Target, the sulfurtransferase TusC from Alphaproteobacteria: MSKHILVLARRDVREAIRVAAGLTIRNNSVDFVFMKEAPLAINGKVENHEMFELAEIKPQSLIPGIPDTTPCQNLGALIAKADRVVSF

Starting binder, a 90-residue minibinder: GPLVFFAADGSPAFLLLERSDPIKVKAFMARQKDDGTVRLTLLSRDGRRKTYTAPADNFRVEYDPDRRIVLLRDENGRVVIRVDLNKEFN

Backbone model:
């Protein structure tokens, strides 16, 4: 059964990204929000950004400066529509 | 840690290939979509993407690391996607 899942990345960003990508394997839709800084690779992209590209996740952010993200305009709305919220 | 994700049945659904591997594919990922298809997306080391799509309600992934062949089988065991990674992005 497909679900809408909201993944929040606050402390364990690497695990948040891995879990978010993994959730898309079985027809779940995933929203992803960076709540704090993310580790960057040498090329200036978020470490493990490939998982977003492969899983077709468009990450959002509550903070400025995280590459290739859009601002999260209304976190409350994302929480309200989600079937599950998982925070890392 | 390792950059392999597994589907619920234990099959590999995501694999980041080692940098020393001589092929141009960096990673692949298999996903089921809500439109009745399964998808296999390949990412090249220089950032290109390619997606194979087939009708299926479920899938299992088999990866032969020696031959570098990825198979997606549907719920009936039928191969719905076959990719020889050695031939991609050439």
């Amino acid at each position: 059964m497909s679900k809408h899942i909201l993944v929040l990345a606050r402390r364990d960003v690497r695990e948040a990204i891995r879990v978010a990508a993994g959730l898309t394997i079985r027809n779940n839709s995933v929203d992803f929000v960076f709540m704090k800084e993310a580790p960057l690779a040498i090329n200036g992209k978020v470490e493990n950004h490939e998982m977003f590209e492969l899983a077709e996740i468009k990450p959002q952010s509550l903070i400025p400066g995280i590459p290739d993200t859009t601002p999260c305009q209304n976190l409350g709305a994302l929480i309200a529509k989600a079937d599950r919220v998982v925070s890392f | 840690g390792p950059l392999v994700f597994f589907a619920a049945d234990g099959s590999p659904a995501f694999l980041l290939l080692e940098r020393s591997d001589p092929i141009k594919v960096k990673a692949f990922m298999a996903r089921q979509k809500d439109d009745g298809t399964v998808r296999l997306t390949l990412l090249s080391r220089d950032g290109r993407r390619k997606t194979y799509t087939a009708p299926a309600d479920n899938f299992r992934v088999e990866y032969d690391p020696d031959r570098r062949i990825v198979l997606l089988r549907d719920e009936n065991g039928r191969v719905v996607i076959r990719v020889d990674l050695n031939k991609e992005f050439n």

The site on TusC is mostly helical. One stretch presents R18, A21, G22, T24 and I25, then runs into a loop carrying R26 and N27. Another presents the nonpolar M51, L54 and A55 between the acidic E50 and E56. The binder covers this surface with four strands and nearby loops.

Nothing here has been measured in a laboratory: the structures and all effects on binding are computed. Each mutant is made from, and compared with, the best design so far, called the reference.

## Mutant 1

What happens when the starting binder takes K26H and Q32N, both in strand 3?

Result: The pair is predicted to impair binding severely. In the reference, K26 forms a salt bridge with target E50, while Q32 makes backbone-to-backbone hydrogen bonds with target I25 and N27. The mutant cannot be placed reliably. Histidine is shorter than lysine and mostly neutral, so losing the salt bridge is a plausible cause, though Q32N may contribute. Neither replacement is kept.

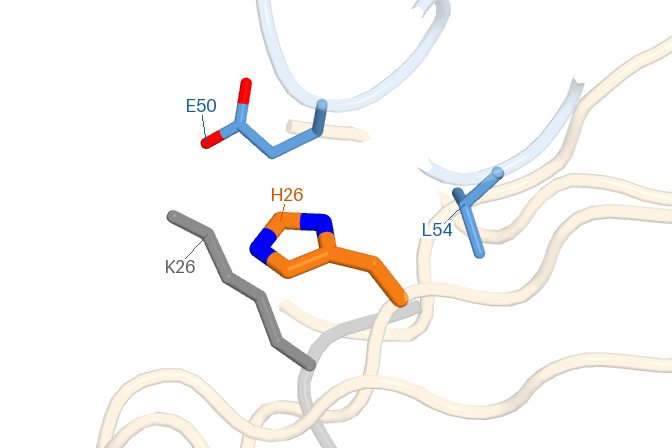
K26H is laid onto the earlier design's pose near target E50 and L54, with the old side chain gray, the new one orange and target residues blue. Here and below, any dashes link polar atoms that lie close in one sampled model; the description keeps to bonds found in a majority of the models.

## Mutant 2

How does the binder fare with L3Q in strand 1 and L43V in strand 4?

Result: It ranks lower. The original L3 touches target M51, and L43 rests against target E50 and L54. The new contacts are uncertain, but glutamine may be a poor partner for methionine, and valine may not reach as far as leucine. Either could be responsible, and the reference stands.

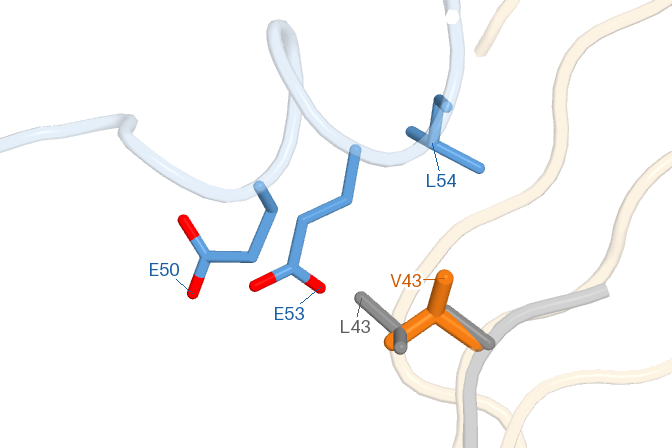
L43V is shown with target E50, E53 and L54.

## Mutant 3

What is the effect of combining K26S with L43F?

Result: Predicted affinity is far lower, and both replacements are dropped. Binder K26 and L43 each contact target E50 in the reference, whereas the mutant has no dependable modelled position. Serine cannot supply lysine's charge, and a rigid phenyl ring may fit badly beside target E50 and L54. The two effects cannot be separated.

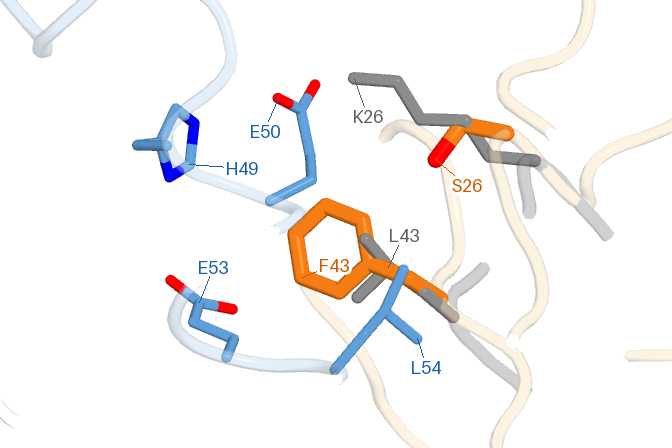
L43F and K26S appear beside target H49, E50, E53 and L54.

## Mutant 4

How do F5W in strand 1 and D34G in a loop affect the design?

Result: Its ranking is essentially unchanged. Binder F5 lies against target R18, A21, G22 and M51. Tryptophan keeps target R18 and G22 but exchanges A21 and M51 for V19 and I25. Glycine loses the packing of binder D34 against target N27, yet retains the hydrogen bond, which comes from the backbone and needs no side chain. Gains and losses may roughly cancel, and the reference stays.

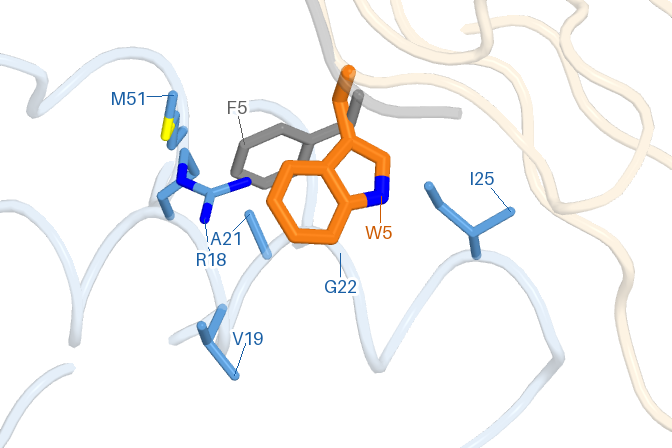
F5W is drawn among target R18, V19, A21, G22, I25 and M51.

## Mutant 5

What does L43H do on its own?

Result: The mutant is a poorer predicted binder and is set aside. Leucine offers a nonpolar surface to target L54 and the carbon chain of target E50. No trustworthy arrangement emerges with histidine, but the single replacement ties the loss to position 43. A polar ring probably suits this spot less well than an aliphatic chain.

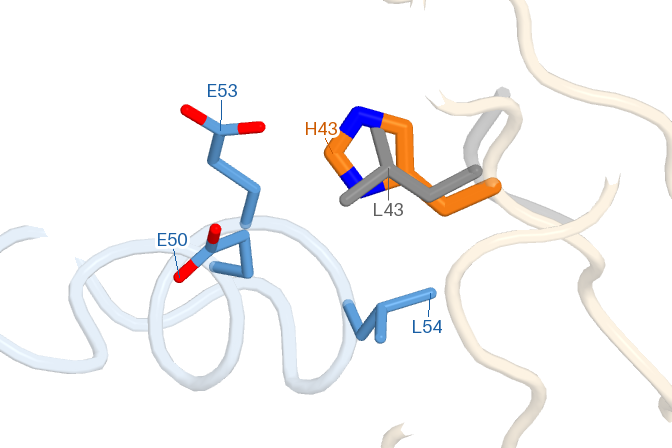
L43H is seen next to target E50, E53 and L54.

## Mutant 6

What follows from A7D in strand 1 together with M29R in strand 3?

Result: This is expected to be a much weaker binder. In the reference, A7 only grazes target I25 and R26, while M29 sits among target A21, I25, L54 and A55. The mutant's placement is unresolved. Burying arginine's charge in that nonpolar patch would probably be costly, although the aspartate may also hurt. Neither is carried forward.

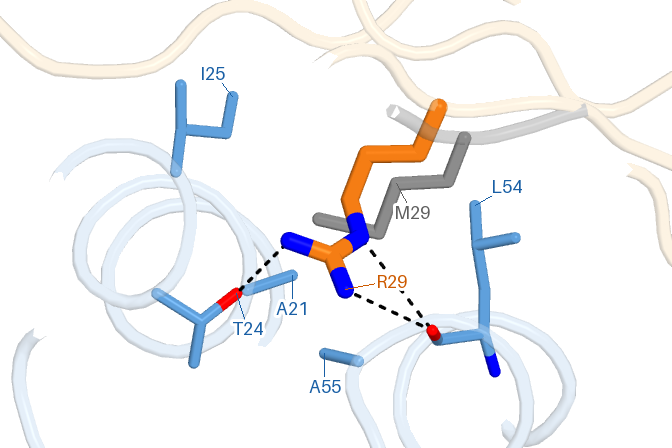
M29R is shown among target A21, T24, I25, L54 and A55.

## Mutant 7

Does adding a hydroxyl through F14Y, in strand 2, matter?

Result: Predicted affinity stays about level. Binder F14 contacts target M51 and L54, whereas tyrosine keeps only M51. Binder F5 also loses its contact with target A21. These losses do not register in the ranking, but the hydroxyl gains no hydrogen bond to the target, and phenylalanine remains.

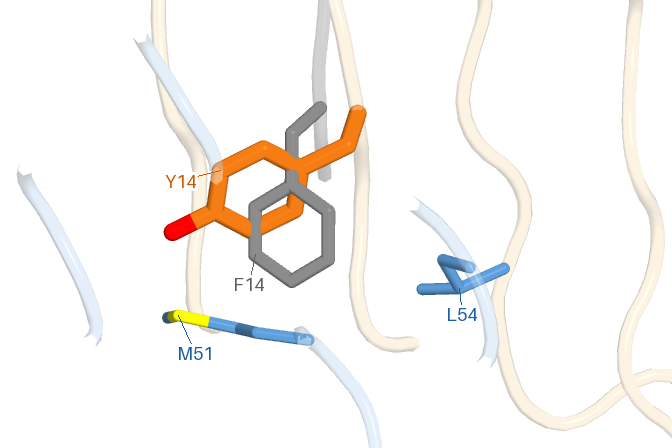
F14Y appears with target M51 and L54.

## Mutant 8

How does L3F compare with the reference?

Result: The two rank about equally. Leucine reaches only target M51, while the larger phenylalanine also meets target R18 and N48. A ring can evidently be accommodated here, but its wider contact brings no clear predicted benefit. The starting design is still the reference.

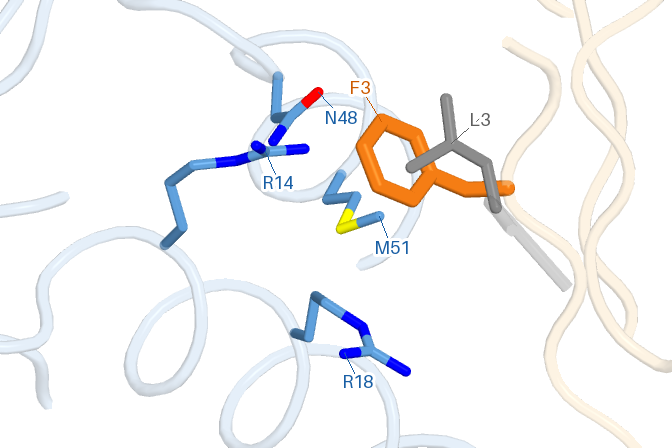
L3F is drawn with target R14, R18, N48 and M51.

## Mutant 9

What happens with A13I in strand 2 and M29V in strand 3?

Result: The mutant ranks far lower and is discarded. Binder A13 and M29 both touch target I25 in the reference, with M29 extending to target A21, L54 and A55. The new complex is too uncertain to read. Both incoming side chains branch close to the backbone and might crowd target I25, but neither can be singled out.

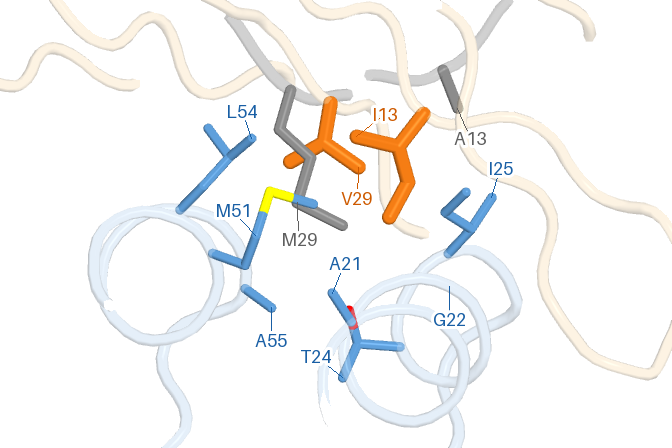
M29V and A13I are shown with target residues including A21, I25, L54 and A55.

## Mutant 10

What comes of pairing F5T with L43M?

Result: Together they are predicted to improve binding. Threonine gives up the packing of binder F5 and only brushes target R18 and M51. Methionine keeps the contacts of binder L43 with target E50 and L54 and adds E53. Elsewhere, binder Q32 loses its backbone hydrogen bond with target N27.

Methionine's long, flexible chain may follow the target helix better, or removing the ring may let the strands settle differently. Neither replacement is tested alone, so the credit belongs to the pair. This mutant becomes the reference.

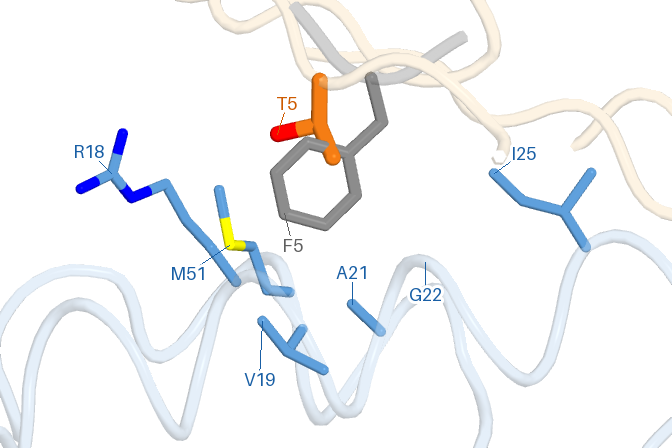
F5T is seen among target R18, V19, A21, G22, I25 and M51.

## Mutant 11

With T5 and M43 in the binder, what does L3Y do?

Result: Predicted affinity is lower. Tyrosine contacts only target M51, just as leucine does, and binder L16 loses its contact with target E50. In this setting the ring seems to add bulk without finding a target partner for its hydroxyl. The reference keeps leucine.

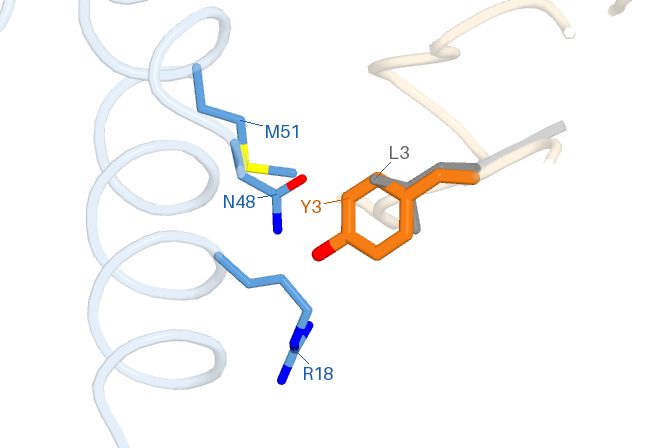
L3Y is shown beside target R18, N48 and M51.

## Mutant 12

What if L3Y is accompanied by M29A?

Result: The combination is a better predicted binder and becomes the reference. Y3 now hydrogen-bonds to the backbone of target R14 and R18 and lies against both, as well as target N48 and M51. Alanine at position 29 keeps target L54 but gives up A21 and A55. Binder T5 gains packing against target R18 and a hydrogen bond to its backbone, and binder F14 reaches target A21. Binder R49 loses a hydrogen bond to the backbone of target E53.

Only M29A separates this mutant from the previous one. Removing methionine's bulk plausibly lets the binder shift so that tyrosine can engage the target helix.

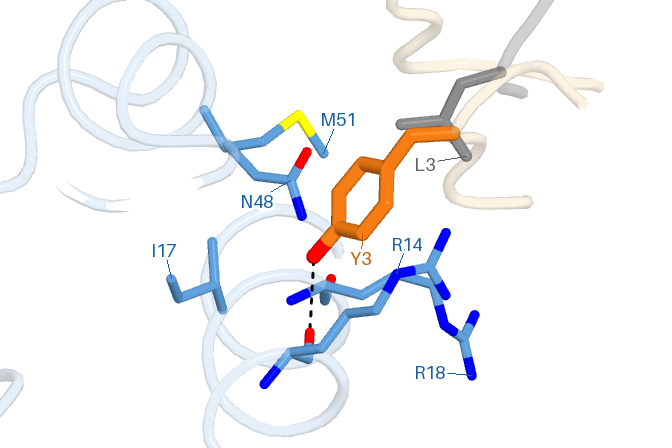
L3Y is drawn with target R14, I17, R18, N48 and M51.

## Mutant 13

How does the binder respond to F14V in strand 2 and F59Y in a loop?

Result: It is expected to be a far weaker binder. F14 in the reference spans target A21, I25, M51, L54 and A55, while F59 rests on target I25 and R26 and hydrogen-bonds to R26 through its backbone. The mutant yields no reliable complex. Valine is probably too small to cover the nonpolar patch, though a cost from F59Y cannot be excluded. Both phenylalanines stay.

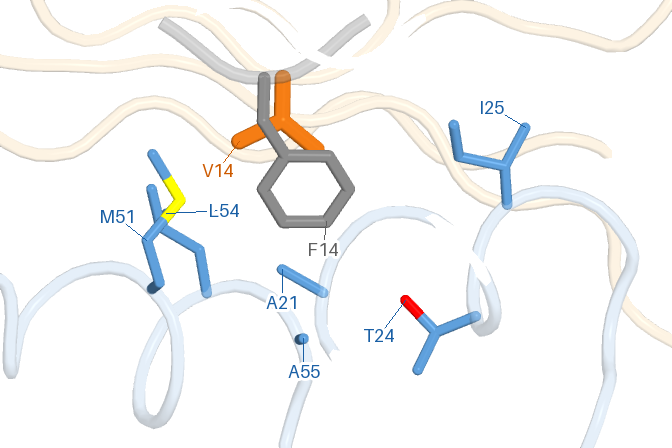
F14V appears among target A21, T24, I25, M51, L54 and A55.

## Mutant 14

What is the outcome of L16P in strand 2 with R31A in strand 3?

Result: These replacements are predicted to impair binding greatly, and neither is kept. Binder L16 contacts target N48, E50 and M51. Binder R31 forms a salt bridge with target E56, touches target A55 and hydrogen-bonds to the backbone of target T24. Where the mutant sits is unclear. Proline lacks a backbone NH and may distort the strand, while alanine cannot make arginine's polar interactions, so either could explain the drop.

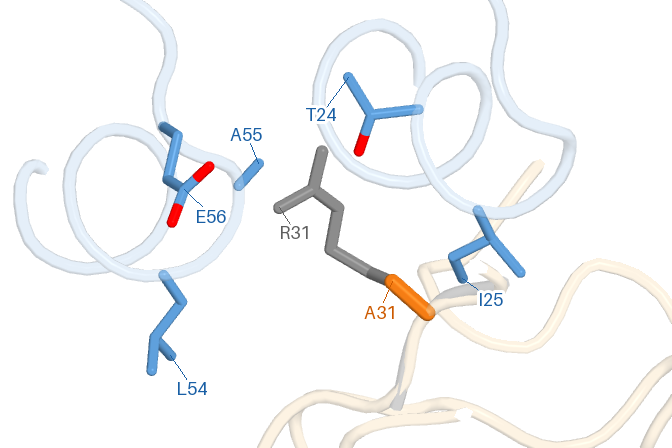
R31A is shown with target T24, I25, L54, A55 and E56.

## Mutant 15

What effect does the loop replacement L17F have?

Result: The mutant ranks higher and takes over as the reference. Neither leucine nor phenylalanine makes lasting contact with the target here. Elsewhere, binder R31 gains a hydrogen bond to target T24, and binder D34 loses its packing against target N27. The effect may be indirect, as the contacts do not clearly explain it.

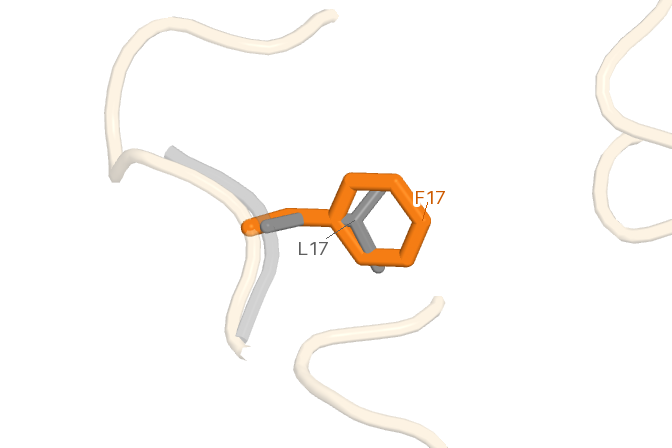
L17F is shown alone, with no target residue close enough to draw.

## Mutant 16

What happens when D34N removes a negative charge from a binder loop?

Result: Predicted binding hardly changes. Aspartate and asparagine both merely skim target N27, which suggests that this charge matters little to the interface. The reference retains D34.

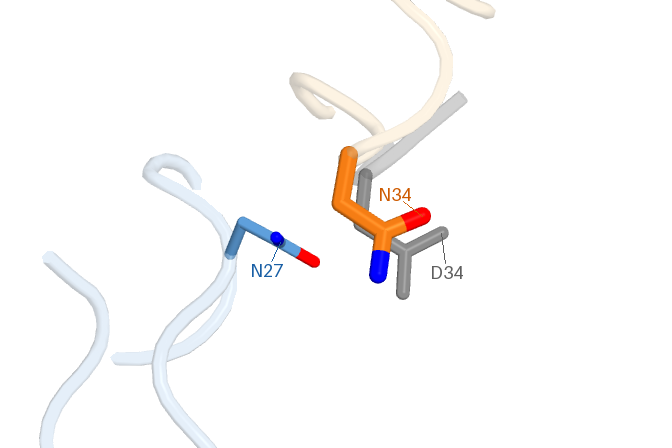
D34N is seen beside target N27.

## Mutant 17

How does the design fare when Y3L restores the starting residue?

Result: It is a much poorer predicted binder. Leucine still touches target R18, N48 and M51, but loses the contact with target R14 and the hydrogen bonds to the backbone of R14 and R18. Binder V4 and T5 also lose their hydrogen bonds with target R18. A new bond from binder R31 to the backbone of target L54 does not compensate. With A29 present, tyrosine appears to anchor strand 1 against the helix, and it is kept.

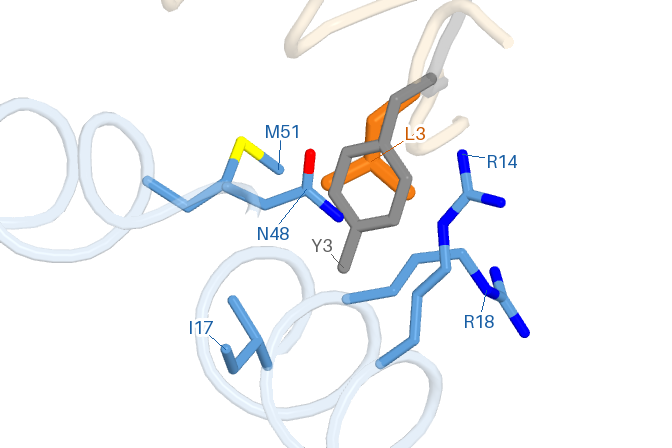
Y3L is drawn with target R14, I17, R18, N48 and M51.

## What the predictions favor

The best design is mutant 15, which carries L3Y, F5T, L17F, M29A and L43M and ranks far higher than the starting binder.

Its sequence: GPYVTFAADGSPAFLLFERSDPIKVKAFAARQKDDGTVRLTLMSRDGRRKTYTAPADNFRVEYDPDRRIVLLRDENGRVVIRVDLNKEFN

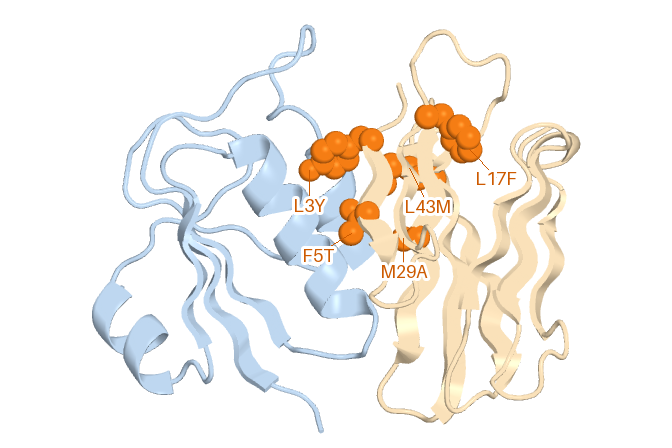
The whole final complex shows the target in pale blue and the binder in pale orange, with side chains that differ from the start as orange spheres.

The predictions favor a nonpolar center surrounded by polar anchors. Binder F14 covers the target patch of A21, I25, M51, L54 and A55, supported by binder L16 and by small side chains at positions 7 and 13. At position 43, a flexible nonpolar chain suits target E50, E53 and L54, with methionine favored in company with T5. Binder F17 helps without steadily touching the target.

At one edge, binder position 3 favors tyrosine, whose ring packs while its hydroxyl can reach the target backbone. That preference appears with alanine at position 29 and reverses with methionine, so the two positions are best chosen together. Around the rest of the rim the charges are complementary: binder K26 pairs with target E50, binder R31 and K33 with target E56, and binder D9 with target R26.

The clearest things to avoid are histidine at binder position 43 and leucine at position 3 once A29 is present. Losing the positive charge at 26 or 31, shrinking F14, placing proline at 16, and putting charged or branched residues at 7, 13 or 29 also look unfavorable, although those warnings rest on paired replacements.